A methionine at the very end of the target chain stands out in this binding site, which otherwise lies on helices. The target is a chemotaxis protein from Lactobacillaceae, and the binder is an antibody Fv, numbered sequentially along each chain. All structures and binding effects here come from computation, not experiment.

Target: MKKATIQTYMPVLSKVIESTEKMGEELNPSFEKLRQAIDNDAVAKMVPAEFNDIQMEFSDGTEQYQQNLAQLKKVAVPARLMGRHRNLLAAYEAYTNACAAMTASMNIDDQTIDVAAFNQAETDQETEMGRVSNNVQRIMNTVM

Starting design, the first lead: VH: DVQLQESGPGLVKPSQSLSLTCTVTGYSIAFAERWNWIRQFPGNKLEWMGYINFEGDTRYNPSLKSRISITRDTSKNQFFLQLNSVTTEDTATYYCAIDILFPSYWGQGTLVTVSA VL: DIVLTQSPTIMSVSPGEKVTLTCSASSSISRLNLYWYQQKPGSSPKVWIYSTSNLVSGVPARFSGSGSGTSYSLTISSMEAEDAASYFCLQRSSKGSTFGGGTKLELK

## Trial 1: CDR-H1

Problem: Is the heavy-chain Y27→R + R34→H variant predicted to bind more strongly or more weakly than the starting design?

Solution: More weakly, so it is dropped. Heavy-chain Y27 rests against target V143 and M144, whereas arginine only grazes M144. Histidine trades a salt bridge with target E21 for a hydrogen bond to E18. Either loss could be responsible.

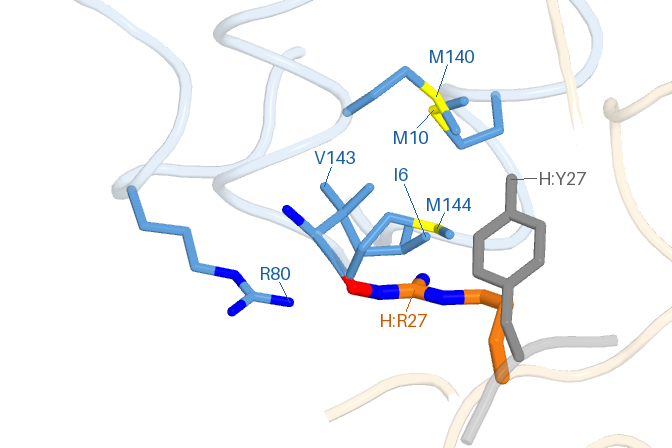
Heavy-chain Y27→R, with the old side chain gray, the new one orange, and target residues including V143 and M144 blue. These views use one predicted model apiece and draw its polar contacts as dashes; the discussion ignores those that don't recur across predictions.

## Trial 2: CDR-H3 and CDR-L1

Problem: Does heavy-chain D99→N + light-chain S30→Y weaken predicted binding?

Solution: No, it strengthens it, and this variant becomes the current lead. Serine meets only target N28, while tyrosine spreads across G24, E25 and N28. Glycine leaves room on a helix for a ring, which may explain the gain. Heavy-chain 99 makes no lasting contact either way, though removing its charge could contribute.

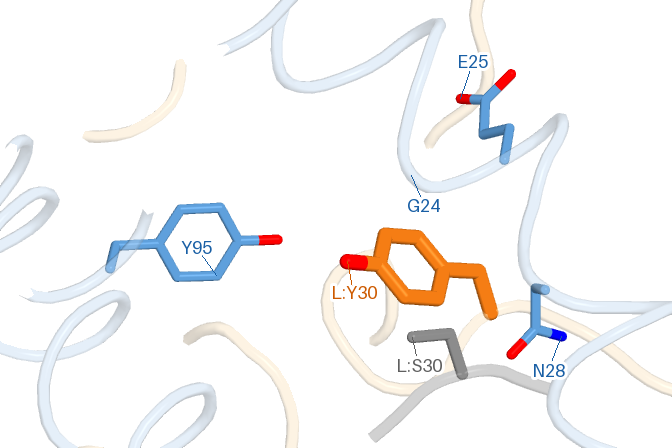
Light-chain S30→Y beside target G24, E25 and N28.

## Trial 3: CDR-H2 and CDR-L2

Problem: After heavy-chain F54→L + light-chain S51→V, is the binder expected to attach better?

Solution: No, less well, so the current lead stays. Leucine loses the ring's contacts with target P11 and S14, and heavy-chain A32 leaves target M10. Valine only brushes target M129, G130 and S133, probably too lightly to compensate.

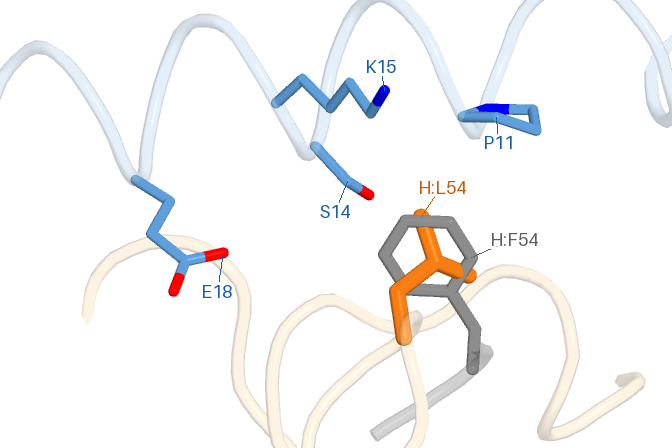
Heavy-chain F54→L with target P11, S14, K15 and E18.

## Trial 4: CDR-H3

Problem: What is the predicted binding outcome of heavy-chain I98→Y + F102→L?

Solution: No meaningful shift, and neither is kept. Tyrosine contacts target M144 as isoleucine does. Phenylalanine lies against target S133 and Q137, while leucine just reaches Q137, and heavy-chain Y105 loses target M144. These losses seem tolerated or offset.

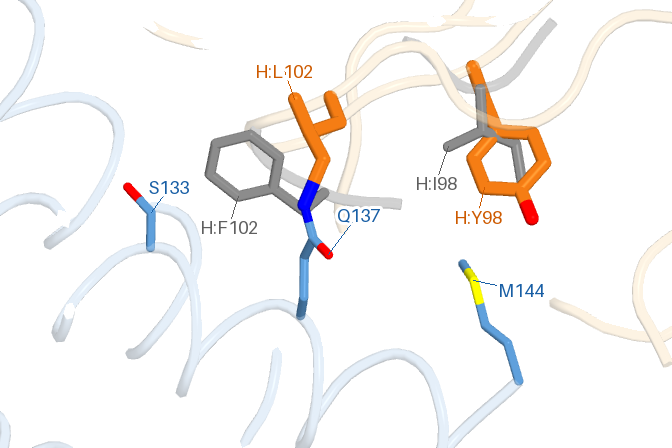
Heavy-chain I98→Y + F102→L with target S133, Q137 and M144.

## Trial 5: CDR-H1 and CDR-L3

Problem: Does heavy-chain F31→L + light-chain S93→N make a stronger or a weaker predicted binder than the current lead?

Solution: Neither; it is equivalent and is set aside. Leucine keeps target Q7 but loses I6, while asparagine firms up a faint contact with target E25. The two effects may be small or may cancel.

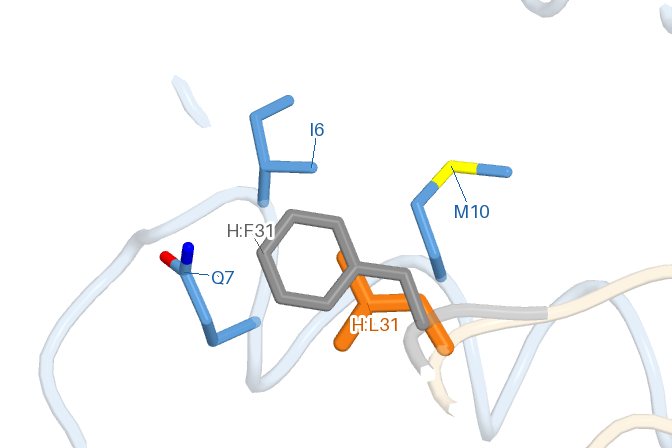
Heavy-chain F31→L near target I6, Q7 and M10.

## Trial 6: CDR-L1 and CDR-L3

Problem: Does light-chain I29→V + S93→K weaken modelled binding?

Solution: Yes, it does, and both are discarded. Before and after, light-chain 29 only skims target N28 and E32, and light-chain 93 only skims target E21 and E25. The contacts do not explain the decline.

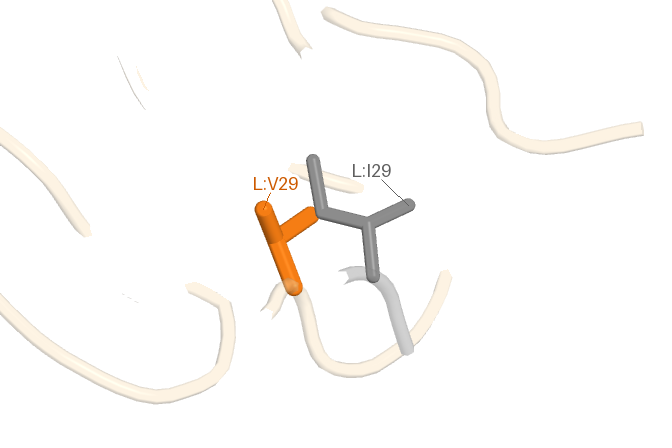
Light-chain I29→V, with no target residue near enough to draw.

## Trial 7: CDR-H3 and CDR-L1

Problem: Could you say whether heavy-chain S104→A + light-chain Y30→N is predicted to improve attachment?

Solution: No, attachment worsens, and the current lead stands. Asparagine hydrogen-bonds to target N28, meets F31 and makes a backbone hydrogen bond with E32, but gives up G24 and E25. Alanine grazes target Q137. CDR-H1 also loses contacts with target Q7 and M10, so the cost may extend beyond the lost ring.

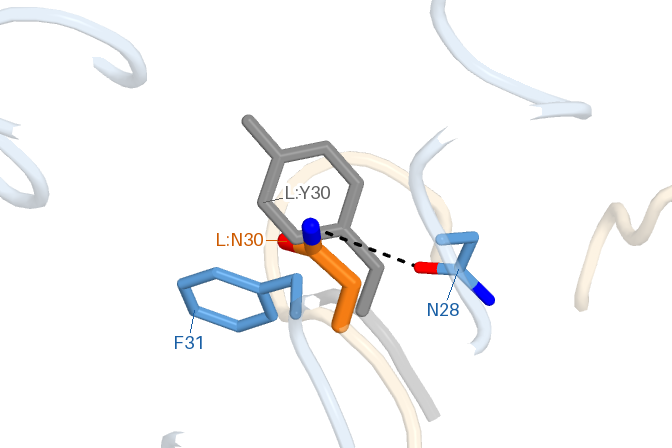
Light-chain Y30→N near target N28 and F31, with the old binder laid onto the new pose.

## Trial 8: CDR-H1 and CDR-L1

Problem: What is the computed effect on binding of heavy-chain F31→V + light-chain Y30→H?

Solution: A reduction, so neither carries forward. Valine contacts target M10 instead of I6 and Q7. Histidine retains target N28 but loses G24 and E25, suggesting that a smaller ring cannot cover the same patch.

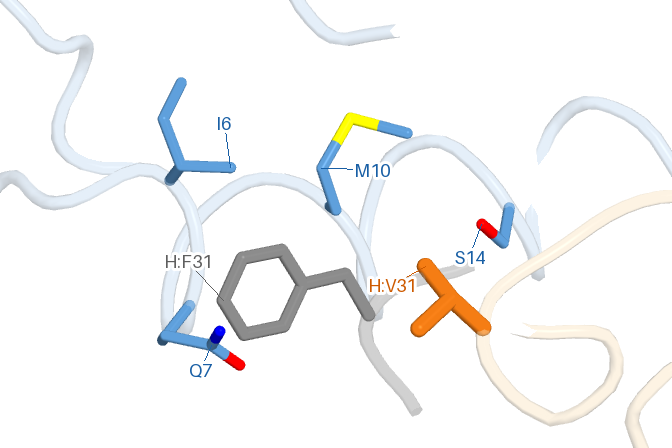
Heavy-chain F31→V with target I6, Q7, M10 and S14.

## Trial 9: CDR-H3 and CDR-L1

Problem: Which better describes heavy-chain I100→D + light-chain Y30→R: a stronger predicted binder than the current lead, or a weaker one?

Solution: A weaker one, and it is dropped. Aspartate abandons hydrophobic contact with target M140 and sits by E21, where like charges probably repel. Arginine leaves the tyrosine's patch to contact target F31 and hydrogen-bond to Q125. Either move could hurt.

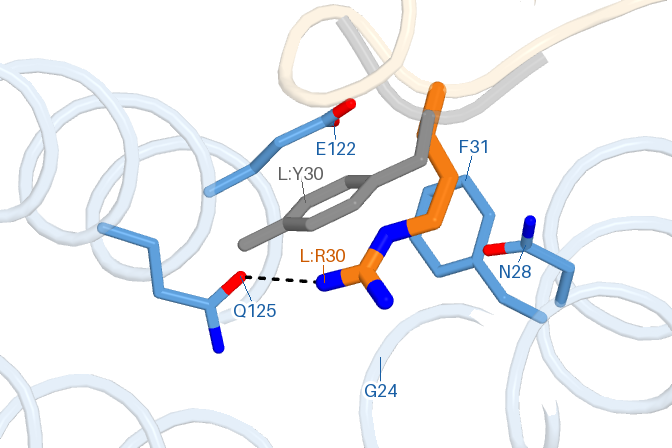
Light-chain Y30→R near target G24, N28, F31 and Q125, with the old binder overlaid on the new pose.

## Trial 10: CDR-L1 and light-chain framework

Problem: Is light-chain Y30→N + Y50→K expected to weaken binding?

Solution: Yes, greatly, so the current lead remains. Asparagine touches target F31 in place of G24, E25 and N28. Lysine keeps contact with target S133 and adds hydrogen bonds to S133 and N134. However, the pose shifts and CDR-H1 loses contacts with target I6 and M10. The new bonds apparently cannot offset the disruption.

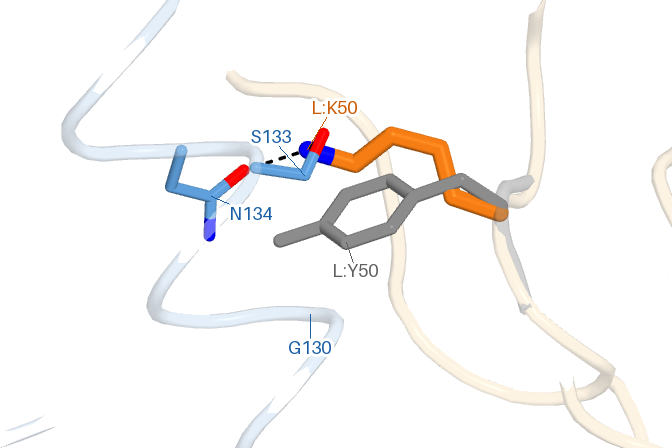
Light-chain Y50→K near target G130, S133 and N134, with the old binder overlaid on the new pose.

## Trial 11: CDR-H1 and CDR-H3

Problem: After heavy-chain F31→N + P103→L, is the binder predicted to attach better?

Solution: Yes, it attaches better, and both substitutions join the current lead. Asparagine exchanges target I6 and Q7 for M10 and P11, with a backbone hydrogen bond to S14. Leucine lightly touches target Q137, whereas proline has no steady contact. Removing proline may also relax CDR-H3, so the credit cannot be divided.

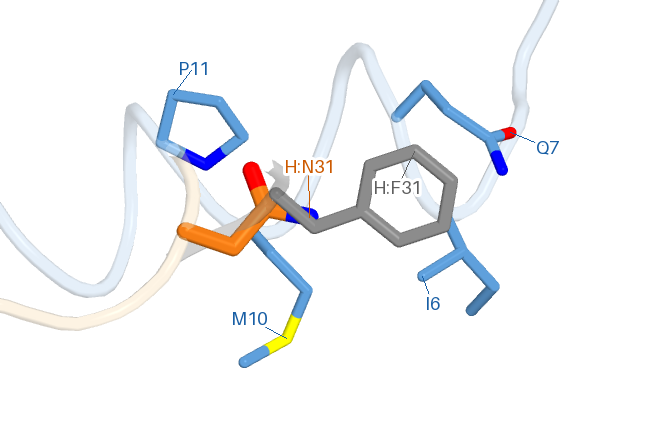
Heavy-chain F31→N with target I6, Q7, M10 and P11.

## Trial 12: CDR-H3 and CDR-L2

Problem: What is the modelled binding outcome of heavy-chain L103→I + light-chain S57→N?

Solution: No meaningful shift, so the current lead is unchanged. Target Q137 loses both the leucine's faint touch and its backbone hydrogen bond with the serine. Light-chain Y50 also stops resting on target S133. These contacts appear dispensable here.

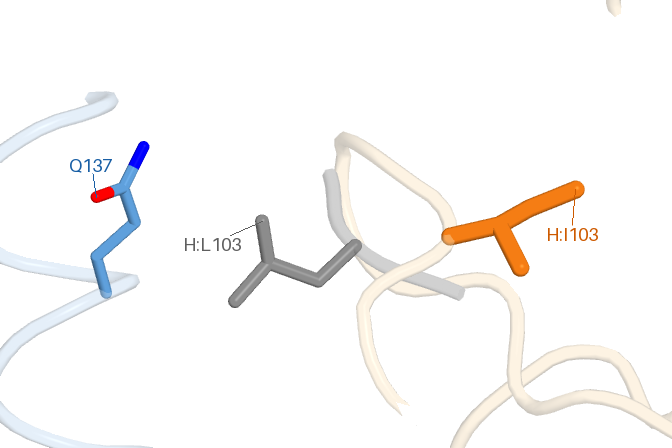
Heavy-chain L103→I beside target Q137.

## Trial 13: CDR-H3

Problem: Is the heavy-chain I100→K + L101→V variant a stronger or a weaker predicted binder?

Solution: A far weaker one, and it is discarded. Isoleucine lies against target M140 and M144, and leucine nestles among L13, S14, I17, V136 and M140. Lysine instead meets target E21, and valine scarcely reaches E21 and S133. Losing this largely hydrophobic packing is the likely cause.

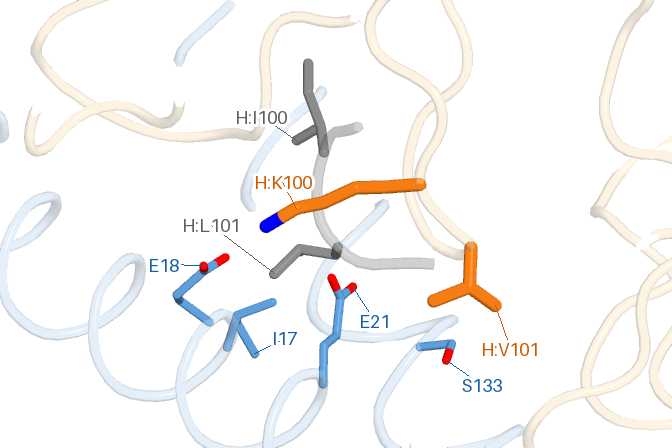
Heavy-chain I100→K + L101→V near target I17, E21 and S133, with the old binder overlaid on the new pose.

## Trial 14: CDR-H1 and CDR-L3

Problem: Does heavy-chain E33→L + light-chain S93→R weaken predicted binding?

Solution: No, binding looks unaffected, and neither is kept. Leucine gains target M140 and M144, and a backbone hydrogen bond to S14 replaces the glutamate's bond. Arginine only brushes target E25, which loses its contacts with light-chain Y30 and N33. Gains and losses may balance.

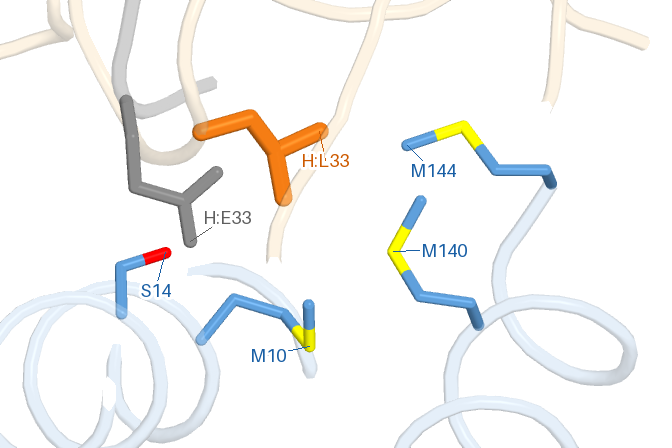
Heavy-chain E33→L with target M10, S14, M140 and M144.

## Trial 15: CDR-H3

Problem: Could you say whether the binder is expected to attach better after heavy-chain I100→V + L103→E?

Solution: No, much less well, so the current lead stays. Valine keeps target M140 but loses M144. Glutamate presses against target Q137, and light-chain Y30 and N33 lose target E25. Shorter reach and a charge near hydrophobic surface could both be costly.

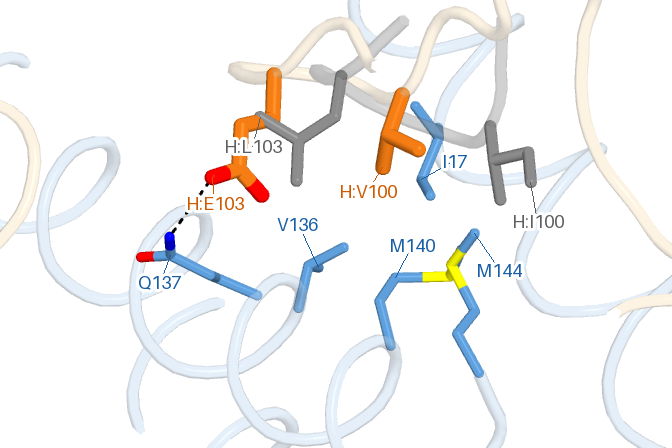
Heavy-chain I100→V + L103→E with target Q137, M140 and M144.

## Trial 16: CDR-H1 and CDR-H3

Problem: What is the predicted binding outcome of heavy-chain N31→D + L103→H?

Solution: A large reduction, and both are dropped. Aspartate loses target M10 and the backbone hydrogen bond with S14, keeping only a faint touch on P11. Histidine, like leucine, skims target Q137. The contacts point toward aspartate, whose charge may suit that patch poorly, but histidine cannot be excluded.

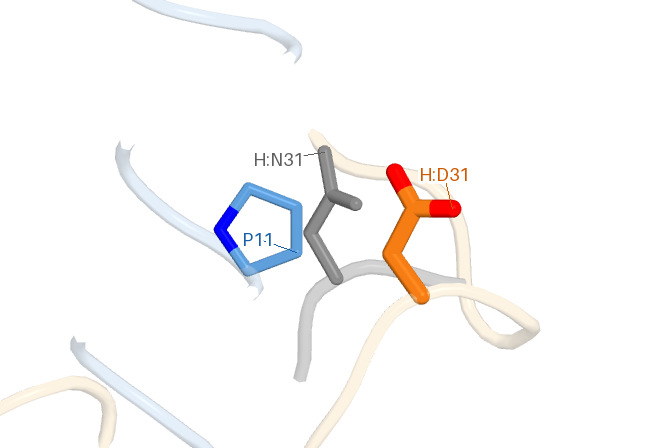
Heavy-chain N31→D near target P11, with the old binder overlaid on the new pose.

## Trial 17: Light-chain framework and CDR-L2

Problem: Is light-chain Y50→Q + L55→V modelled as a stronger binder than the current lead, or a weaker one?

Solution: Neither; it binds equivalently and is not adopted. Glutamine loses the tyrosine's hydrogen bonds to target Q137 and the S133 backbone, and valine drops a faint Q137 contact. New heavy-chain packing, including I100 against target V136, may compensate.

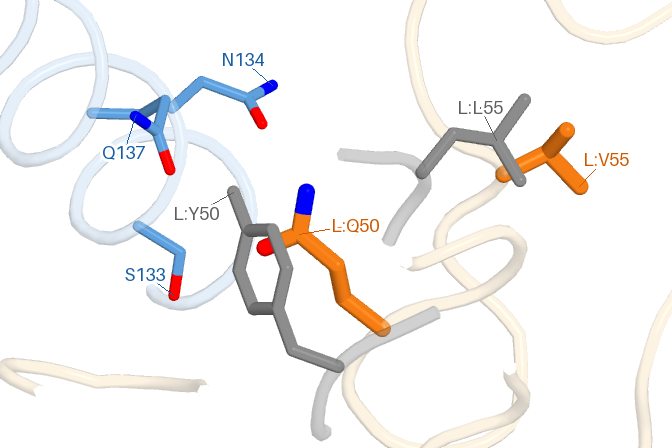
Light-chain Y50→Q + L55→V with target S133, N134 and Q137.

## What the target wants

The best design comes from trial 11 and is predicted to bind far better than the start. It carries heavy-chain F31→N + D99→N + P103→L and light-chain S30→Y.

Final design: VH: DVQLQESGPGLVKPSQSLSLTCTVTGYSIANAERWNWIRQFPGNKLEWMGYINFEGDTRYNPSLKSRISITRDTSKNQFFLQLNSVTTEDTATYYCAINILFLSYWGQGTLVTVSA VL: DIVLTQSPTIMSVSPGEKVTLTCSASSSIYRLNLYWYQQKPGSSPKVWIYSTSNLVSGVPARFSGSGSGTSYSLTISSMEAEDAASYFCLQRSSKGSTFGGGTKLELK

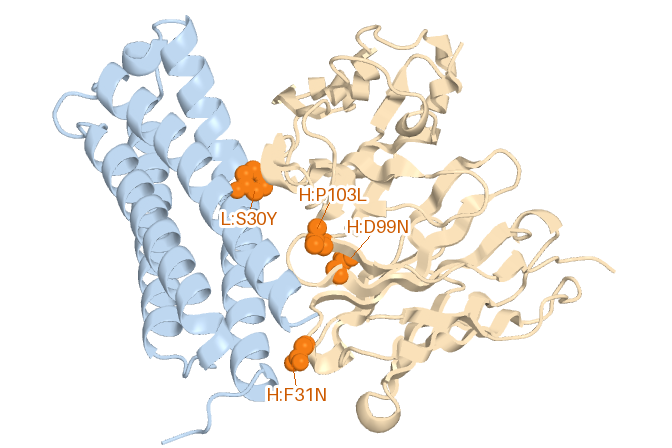
The final complex, with the target pale blue, the binder pale orange and side chains that differ from the start as orange spheres.

Because every trial pairs two substitutions, preferences at single positions are inferences. The predictions favor a hydrophobic CDR-H3 center, with heavy-chain I100 and L101, supported by F102 and Y105, covering target L13, I17, V136, M140 and M144. They also favor tyrosine at light-chain 30, spanning target G24, E25 and N28.

Around these anchors, the favored heavy chain has neutral asparagine at 31 beside target M10 and P11, leucine or isoleucine at 103, aromatic rings at 27 and 54, and R34 paired with target E21. Heavy-chain 33, 98 and 102 and light-chain 55 and 57 appear more tolerant.

The predictions argue against shortening or charging the heavy-chain 100–101 pair, placing an acid at heavy-chain 31 or 103, or replacing light-chain Y30. Variants that gain hydrogen bonds while giving up that tyrosine's packing are still predicted to bind less well.